The target is a putative tRNA pseudouridine synthase C from Bacteroidota, or possibly one domain of it.

Target sequence: MSSKILSNKDNLQVIFEDNHIIIVNKRAGDIVQGDKTGDKPLSEVVKEYIAQKYNKPGNVYLGVVHRLDRPTTGIIVFSKTSKALPRLNKLFCGKRS

Starting antibody Fv, numbered sequentially along each chain: VH: EVQLQQSGPELVKPGASVKMSCKASGYTLTNDYSHWVKQKPGQGLEWIGYIDLSTGDIKYNEKFKGKATLTSDKSSSTAYMELSSLTSEDSAVYYCARTSDEYYWGQGTLVTVSA VL: DIVMTQSPATLSVTPGDRVSLSCRASQSILFLLHWYRQKSHESPRLLIKYAEELASGIPSRFSGSGSGSDFTLSINSVEPEDVGVYYCQNFFNFQYTFGSGTKLEIK

Modelled complex:
Amino acid sequence: MSSKILSNKDNLQVIFEDNHIIIVNKRAGDIVQGDKTGDKPLSEVVKEYIAQKYNKPGNVYLGVVHRLDRPTTGIIVFSKTSKALPRLNKLFCGKRS
Amino acid sequence: EVQLQQSGPELVKPGASVKMSCKASGYTLTNDYSHWVKQKPGQGLEWIGYIDLSTGDIKYNEKFKGKATLTSDKSSSTAYMELSSLTSEDSAVYYCARTSDEYYWGQGTLVTVSA
Amino acid sequence: DIVMTQSPATLSVTPGDRVSLSCRASQSILFLLHWYRQKSHESPRLLIKYAEELASGIPSRFSGSGSGSDFTLSINSVEPEDVGVYYCQNFFNFQYTFGSGTKLEIK
Repeated sequence: MSSKILSNKDNLQVIFEDNHIIIVNKRAGDIVQGDKTGDKPLSEVVKEYIAQKYNKPGNVYLGVVHRLDRPTTGIIVFSKTSKALPRLNKLFCGKRS
Repeated sequence: EVQLQQSGPELVKPGASVKMSCKASGYTLTNDYSHWVKQKPGQGLEWIGYIDLSTGDIKYNEKFKGKATLTSDKSSSTAYMELSSLTSEDSAVYYCARTSDEYYWGQGTLVTVSA
Repeated sequence: DIVMTQSPATLSVTPGDRVSLSCRASQSILFLLHWYRQKSHESPRLLIKYAEELASGIPSRFSGSGSGSDFTLSINSVEPEDVGVYYCQNFFNFQYTFGSGTKLEIK
């Protein structure tokens, strides 16, 4: 039985958010960044969520700290600022060992 | 440089209410979460809740629902907490902590509930 | 709800000692943990962000490690000014729970 429900700005599962990061639960079938399917990537969904939540009319910055393959569920960490991205990458890289 | 100024100490009677404030100055905060933390004399830290000054979003520790009410004034960068139906168990220092680009703590507001 | 357990409750040390303070969560909280120090009659001060990131202005003798449910704050060489109570705080799933604290004192 397939339960392929893709994330959108209204059903996004947010685990944590502050000024620097947003952490979401990736649904199976979500893609983190664009691919050839044309499906809206999770990164764009998160940008829409932030834009809606904070009434931002301009571009929302979002940096991908890590990604999972499309069929996988799990935790995805995004940076909300270009300044925080390298610090989060360093922190997340340490977690892998 | 951001500074958090909390309102002064309160001496109140049981059953009364008290409303305290936490104002940020010296810097414009964005995506500004104002947390409130209780510390009874000689005891540890207990999280009460937060209000997001950017959105008005509020979350309470279940233990403090009905005891604490969080509000804010975004234009003055001020967060407020009201404590109701005070008892001696509410005597404590109450800290605000604002999380934006950095982490800032106020100096604390002492509340003493005495008959 | 997530419970944060700190050990030991009190740690008596000599200046220059290397010490480690433990914080354990009742479930995985990823890396969503901060460490604070509170000196007597002062507000808490952030030491470590996100389990491992040193906060601005904090001396390099402090470090944090761990992820999931087991976390450690280390002080490489304790100085007299490090006396105080050390708290860990979880913030997973918007539950902002503090541990009970570890009191660090000098012999």

All structures and binding effects described here are predictions, not measurements.

## Light-chain F92L+F94Y

Light-chain F92 rests against target I15, and light-chain F94 against target V14, I15 and F16. Is F92L+F94Y a neutral change for binding?

No, it is predicted to be detrimental. The leucine only grazes target I15. The tyrosine keeps target F16 and hydrogen-bonds to the E17 backbone, but gives up V14 and I15. The lost hydrophobic packing probably outweighs the polar gains.

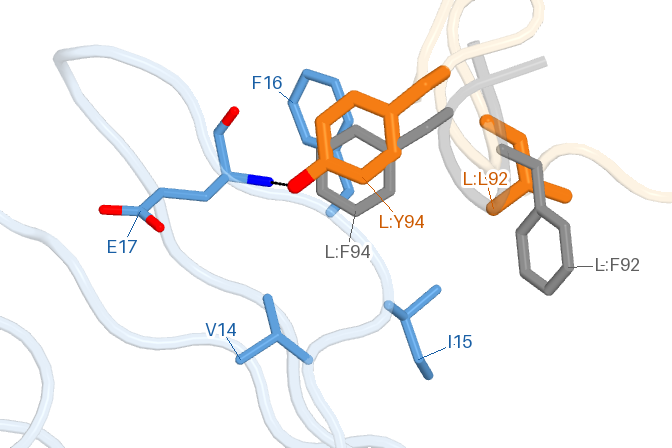
Light-chain F92L+F94Y beside target V14, I15, F16 and E17, with old side chains gray, new ones orange and target residues blue. Throughout, dashed lines are the polar contacts of just the one model drawn; the text follows the consensus of the predictions, so the two can differ.

## Heavy-chain Y33D + light-chain Y50V

Heavy-chain Y33 brushes target E17, D18, K53 and Y54. Light-chain Y50 hydrogen-bonds to target D18 and lies against I21 and L91. What would you expect Y33D+Y50V to do to binding?

Probably weaken it greatly, as no reliable bound arrangement is predicted. Valine cannot make the hydrogen bond, and aspartate may repel target E17 and D18.

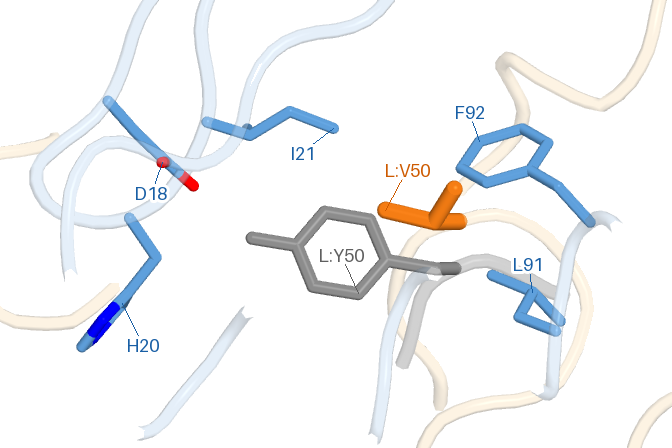
Light-chain Y50V with target D18, I21 and L91.

## Heavy-chain S54T + light-chain L30N+F31R

Heavy-chain S54 skims target Y54, light-chain L30 meets target I75, and light-chain F31 nestles among target I23, V77, L91 and F92. Is S54T+L30N+F31R an upgrade or a downgrade?

A large predicted downgrade, with no dependable pose. Asparagine and arginine likely suit this hydrophobic patch poorly, since burying polar groups is costly.

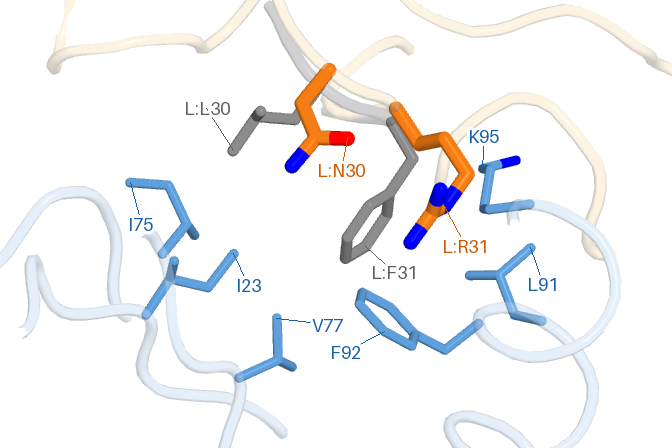
Light-chain L30N+F31R, overlaid on the parent pose, near target I23, I75, V77, L91 and F92.

## Light-chain E52D+F91Y+Y96E

Light-chain E52 touches target L91 and forms a salt bridge with target K95. Light-chain F91 and Y96 press against target F16. What's the binding outcome of E52D+F91Y+Y96E?

A steep predicted reduction, leaving the antibody's placement uncertain. Charge beside target F16 may be unfavorable, and the shorter aspartate may struggle to reach target K95.

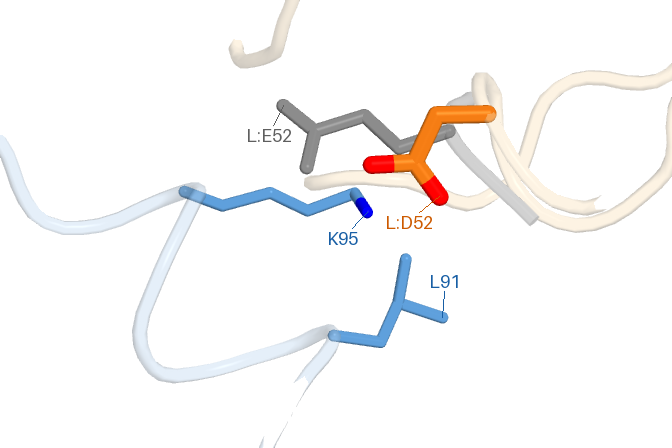
Light-chain E52D with target L91 and K95.

## Heavy-chain D52Y + light-chain F31T+F91D

Heavy-chain D52 grazes target K53 and Y54. Light-chain F31 covers the patch around target V77, and light-chain F91 meets target F16. Is the D52Y+F31T+F91D design predicted to bind more strongly?

No, it is predicted to bind far more weakly, with no trustworthy pose. Replacing aromatic rings with small polar groups plausibly strips away hydrophobic packing.

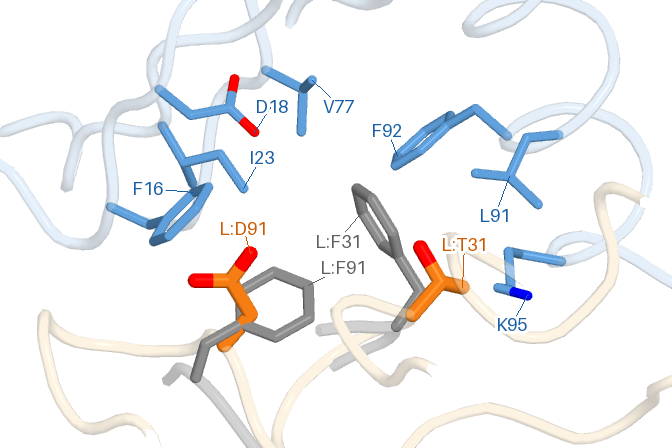
Light-chain F31T+F91D, overlaid on the parent pose, near target F16, I23, V77, L91 and F92.

## Heavy-chain D101Q + light-chain L32Y

Heavy-chain D101 lies against target H20, and light-chain L32 against target F16 and I23. In which direction does D101Q+L32Y push binding?

Sharply downward in the prediction, which yields no convincing complex. Tyrosine may be too bulky for the leucine's space, though either mutation could be responsible.

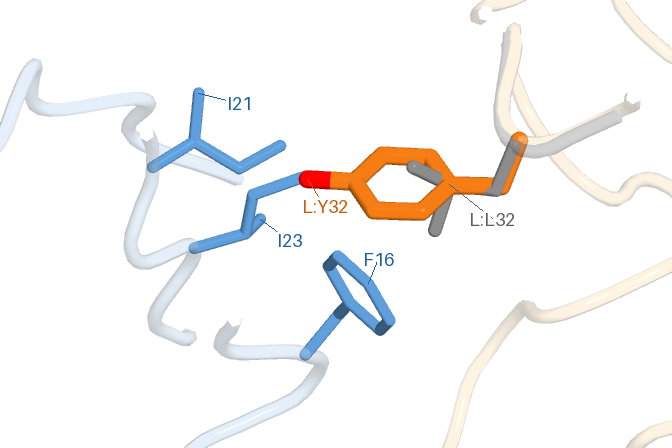
Light-chain L32Y, overlaid on the parent pose, near target F16, I21 and I23.

## Heavy-chain D52H+S100N

Heavy-chain D52 lightly touches target K53 and Y54, while heavy-chain S100 hydrogen-bonds to target N19. Is D52H+S100N neutral as far as binding goes?

No, it is predicted to be beneficial, and this design replaces the start as the parent sequence. Both new residues hydrogen-bond to target N19, so a better polar fit there may explain the gain. Heavy-chain Y33 also settles against target D18, although some packing with target N19 and H20 is lost.

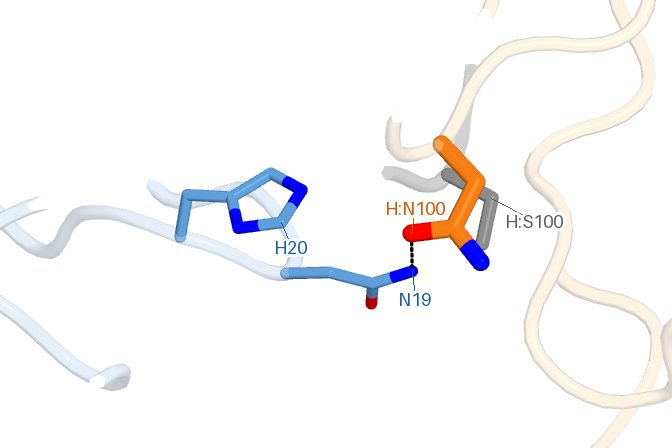
Heavy-chain S100N with target N19 and H20.

## Heavy-chain D101H + light-chain N93V+Y96W

Heavy-chain D101 now hydrogen-bonds to target H20. Light-chain N93 pairs backbone to backbone with target I15, and light-chain Y96 meets target F16. What would you expect of D101H+N93V+Y96W?

Much weaker predicted binding, with no reliable pose. Tryptophan may crowd target F16, or histidine may lose the bond to target H20, but the effects cannot be separated.

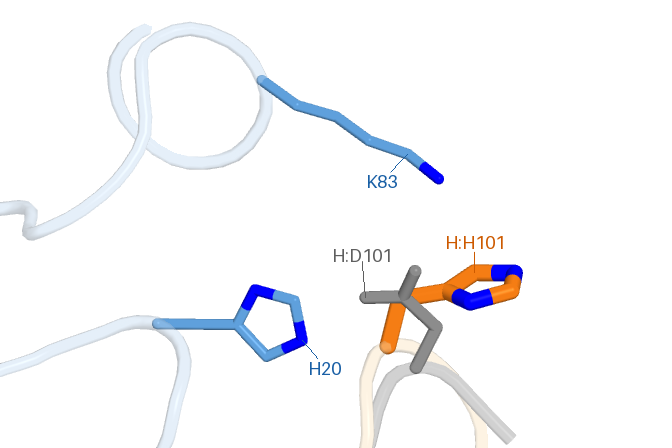
Heavy-chain D101H with target H20 and K83.

## Heavy-chain N100S+Y103H

Heavy-chain N100 hydrogen-bonds to target N19, while heavy-chain Y103 has no consistent target contact. Is N100S+Y103H an upgrade or a downgrade?

Neither: it is a predicted sideways move, so the parent sequence stays. The restored serine makes a backbone hydrogen bond with target H20. This hints that heavy-chain D52H matters more to the earlier gain than S100N, though Y103H clouds the comparison.

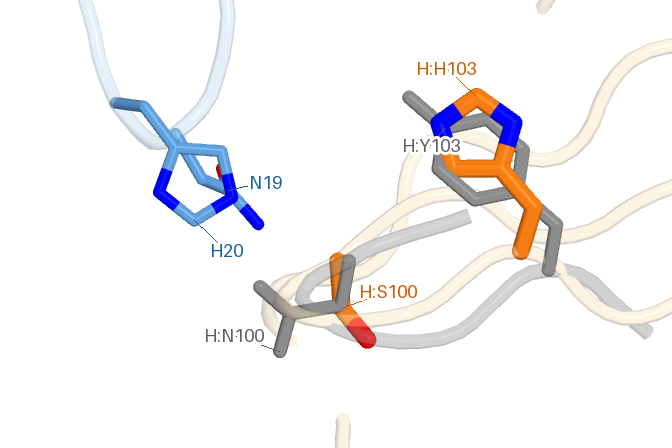
Heavy-chain N100S+Y103H with target N19 and H20.

## Heavy-chain D57E + light-chain F91L+N93G

Heavy-chain D57 forms a salt bridge with target K53. Light-chain F91 meets target F16, and light-chain N93 shares a backbone hydrogen bond with target I15. What's the binding outcome of D57E+F91L+N93G?

A predicted improvement, making this design the parent sequence. Each new residue keeps its predecessor's interaction, so the contacts do not explain the gain. Glutamate's reach, leucine's shape or glycine's flexibility might ease the fit.

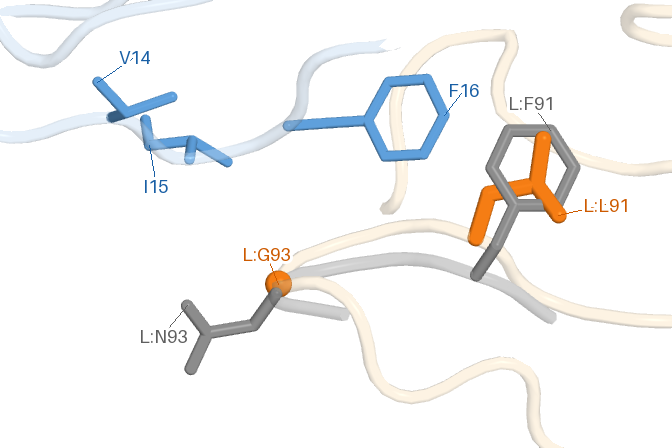
Light-chain F91L+N93G with target V14, I15 and F16.

## Heavy-chain Y33F+H52F+E57Q

Heavy-chain Y33 rests on target D18 and N19, heavy-chain H52 now only brushes target N19 and Y54, and heavy-chain E57 pairs with target K53. Is Y33F+H52F+E57Q predicted to bind more strongly?

No, more weakly. Heavy-chain F33 keeps its packing and F52 meets target Y54, but the glutamine trades the salt bridge for a hydrogen bond to target K53's backbone. Heavy-chain N100 also loses its bond to target N19. These polar losses probably outweigh the added packing.

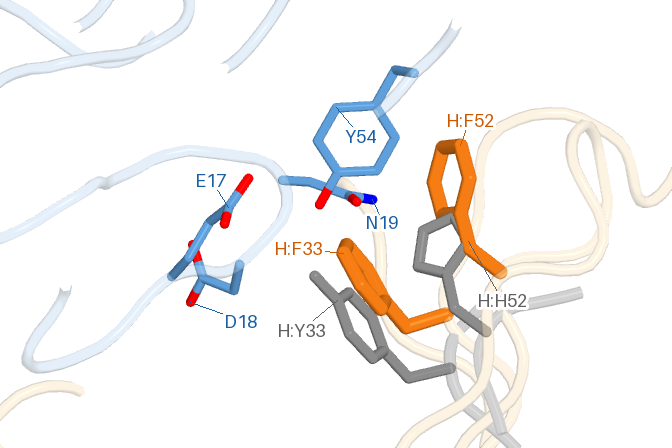
Heavy-chain Y33F+H52F with target E17, D18, N19 and Y54.

## Light-chain L91P+F92I

Light-chain L91 touches target F16, and light-chain F92 now spans target I15 and I75. In which direction does L91P+F92I push binding?

Downward, by prediction. Proline still meets target F16, while isoleucine keeps I15 but misses I75. The shorter reach may be the cost, and proline may also strain the loop.

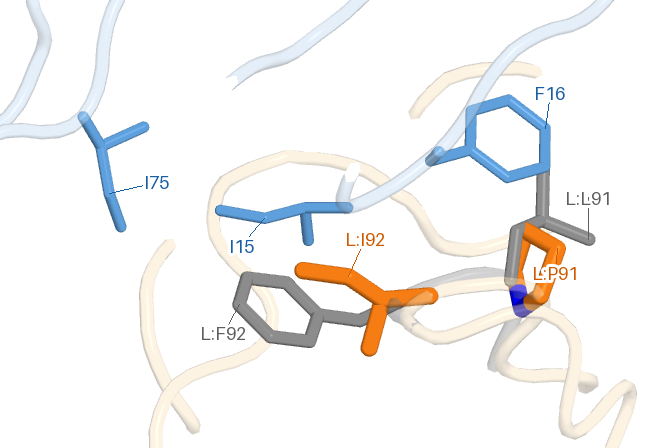
Light-chain L91P+F92I with target I15, F16 and I75.

## Light-chain L32I+L91I

Light-chain L32 and L91 both contact target F16, and the former also reaches target I23. Is L32I+L91I a neutral change?

No, the computed effect is detrimental. Both isoleucines keep those partners, but light-chain L30 loses target I23, light-chain F31 loses target V77, and light-chain G93 loses its bond to target I15. Branching closer to the backbone may displace neighboring residues.

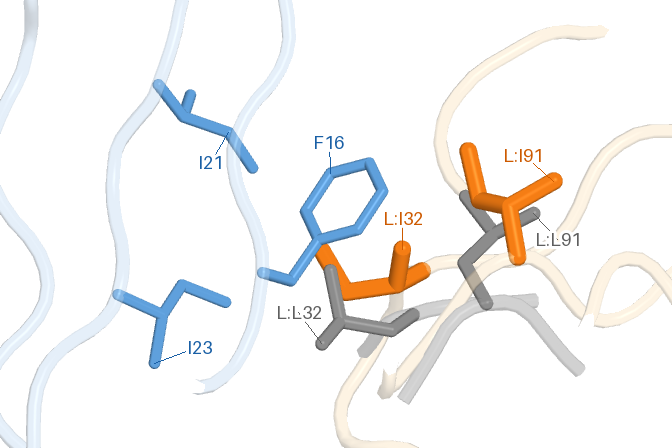
Light-chain L32I+L91I with target F16, I21 and I23.

## Light-chain F92L+F94T

Light-chain F92 contacts target I15 and I75, while light-chain F94 lies along target V14 through E17. What would you expect F92L+F94T to do to binding?

Weaken it, according to the prediction. Leucine scarcely reaches target I15, threonine makes no lasting contact, and light-chain G93 between them loses its backbone bond. The rings probably both cover the surface and position the loop.

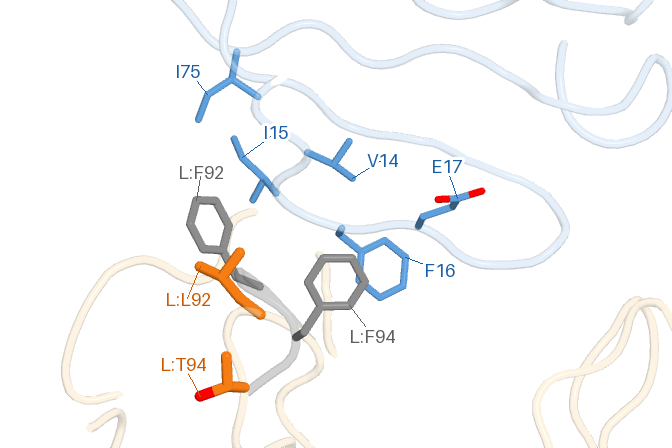
Light-chain F92L+F94T with target V14 through E17 and I75.

## Light-chain G93W+F94R

Light-chain G93 bonds to the backbone of target I15, and light-chain F94 covers target V14 through E17. Is G93W+F94R an upgrade or a downgrade?

A major predicted downgrade, with no clear bound arrangement. Tryptophan may distort the loop, while arginine likely substitutes poorly for a ring on this mostly hydrophobic stretch.

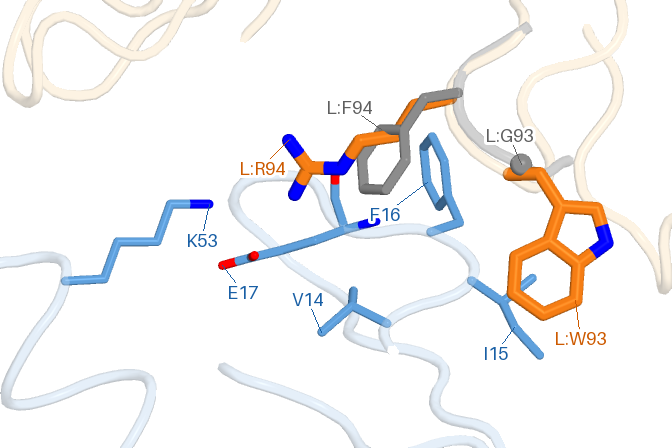
Light-chain G93W+F94R, overlaid on the parent pose, near target V14 through E17 and K53.

## What does this target want?

The best design carries heavy-chain D52H+D57E+S100N and light-chain F91L+N93G. Its predicted binding is far better than the start's, with moderate confidence in the modelled interface.

Final sequence: VH: EVQLQQSGPELVKPGASVKMSCKASGYTLTNDYSHWVKQKPGQGLEWIGYIHLSTGEIKYNEKFKGKATLTSDKSSSTAYMELSSLTSEDSAVYYCARTNDEYYWGQGTLVTVSA VL: DIVMTQSPATLSVTPGDRVSLSCRASQSILFLLHWYRQKSHESPRLLIKYAEELASGIPSRFSGSGSGSDFTLSINSVEPEDVGVYYCQNLFGFQYTFGSGTKLEIK

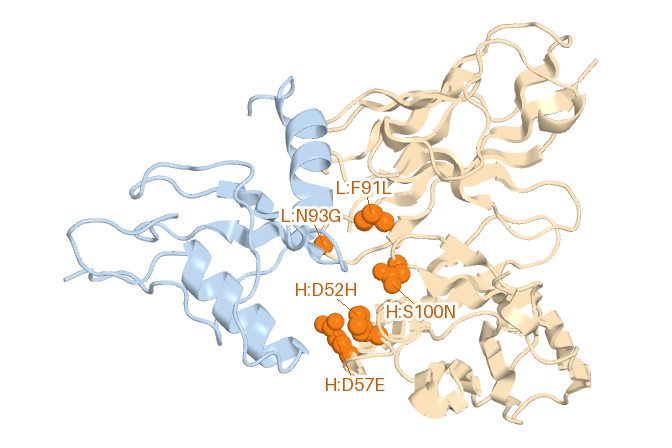
The final complex, with the target pale blue, the antibody pale orange and side chains that differ from the start as orange spheres.

The predictions favor hydrophobic light-chain residues over target I15, F16, I23, I75 and V77: rings at light-chain 31, 92, 94 and 96, and leucines at 30, 32 and 91. Glycine or asparagine at light-chain 93 can preserve the backbone bond to target I15.

Elsewhere they favor polar partners. Heavy-chain N31, N100 and D101 hydrogen-bond to target N19 or H20, with heavy-chain H52 nearby, and serine also appears acceptable at heavy-chain 100. Light-chain Y50 bonds to target D18. Heavy-chain E57 and light-chain E52 and E53 pair with target K53, K95 and R87, respectively.

The predictions disfavor charge on the hydrophobic patches, smaller replacements for light-chain F31, F92 or F94, isoleucines at light-chain 32 and 91 together, and losing the salt bridge to target K53. Because every design combines mutations, these preferences for individual positions remain inferences.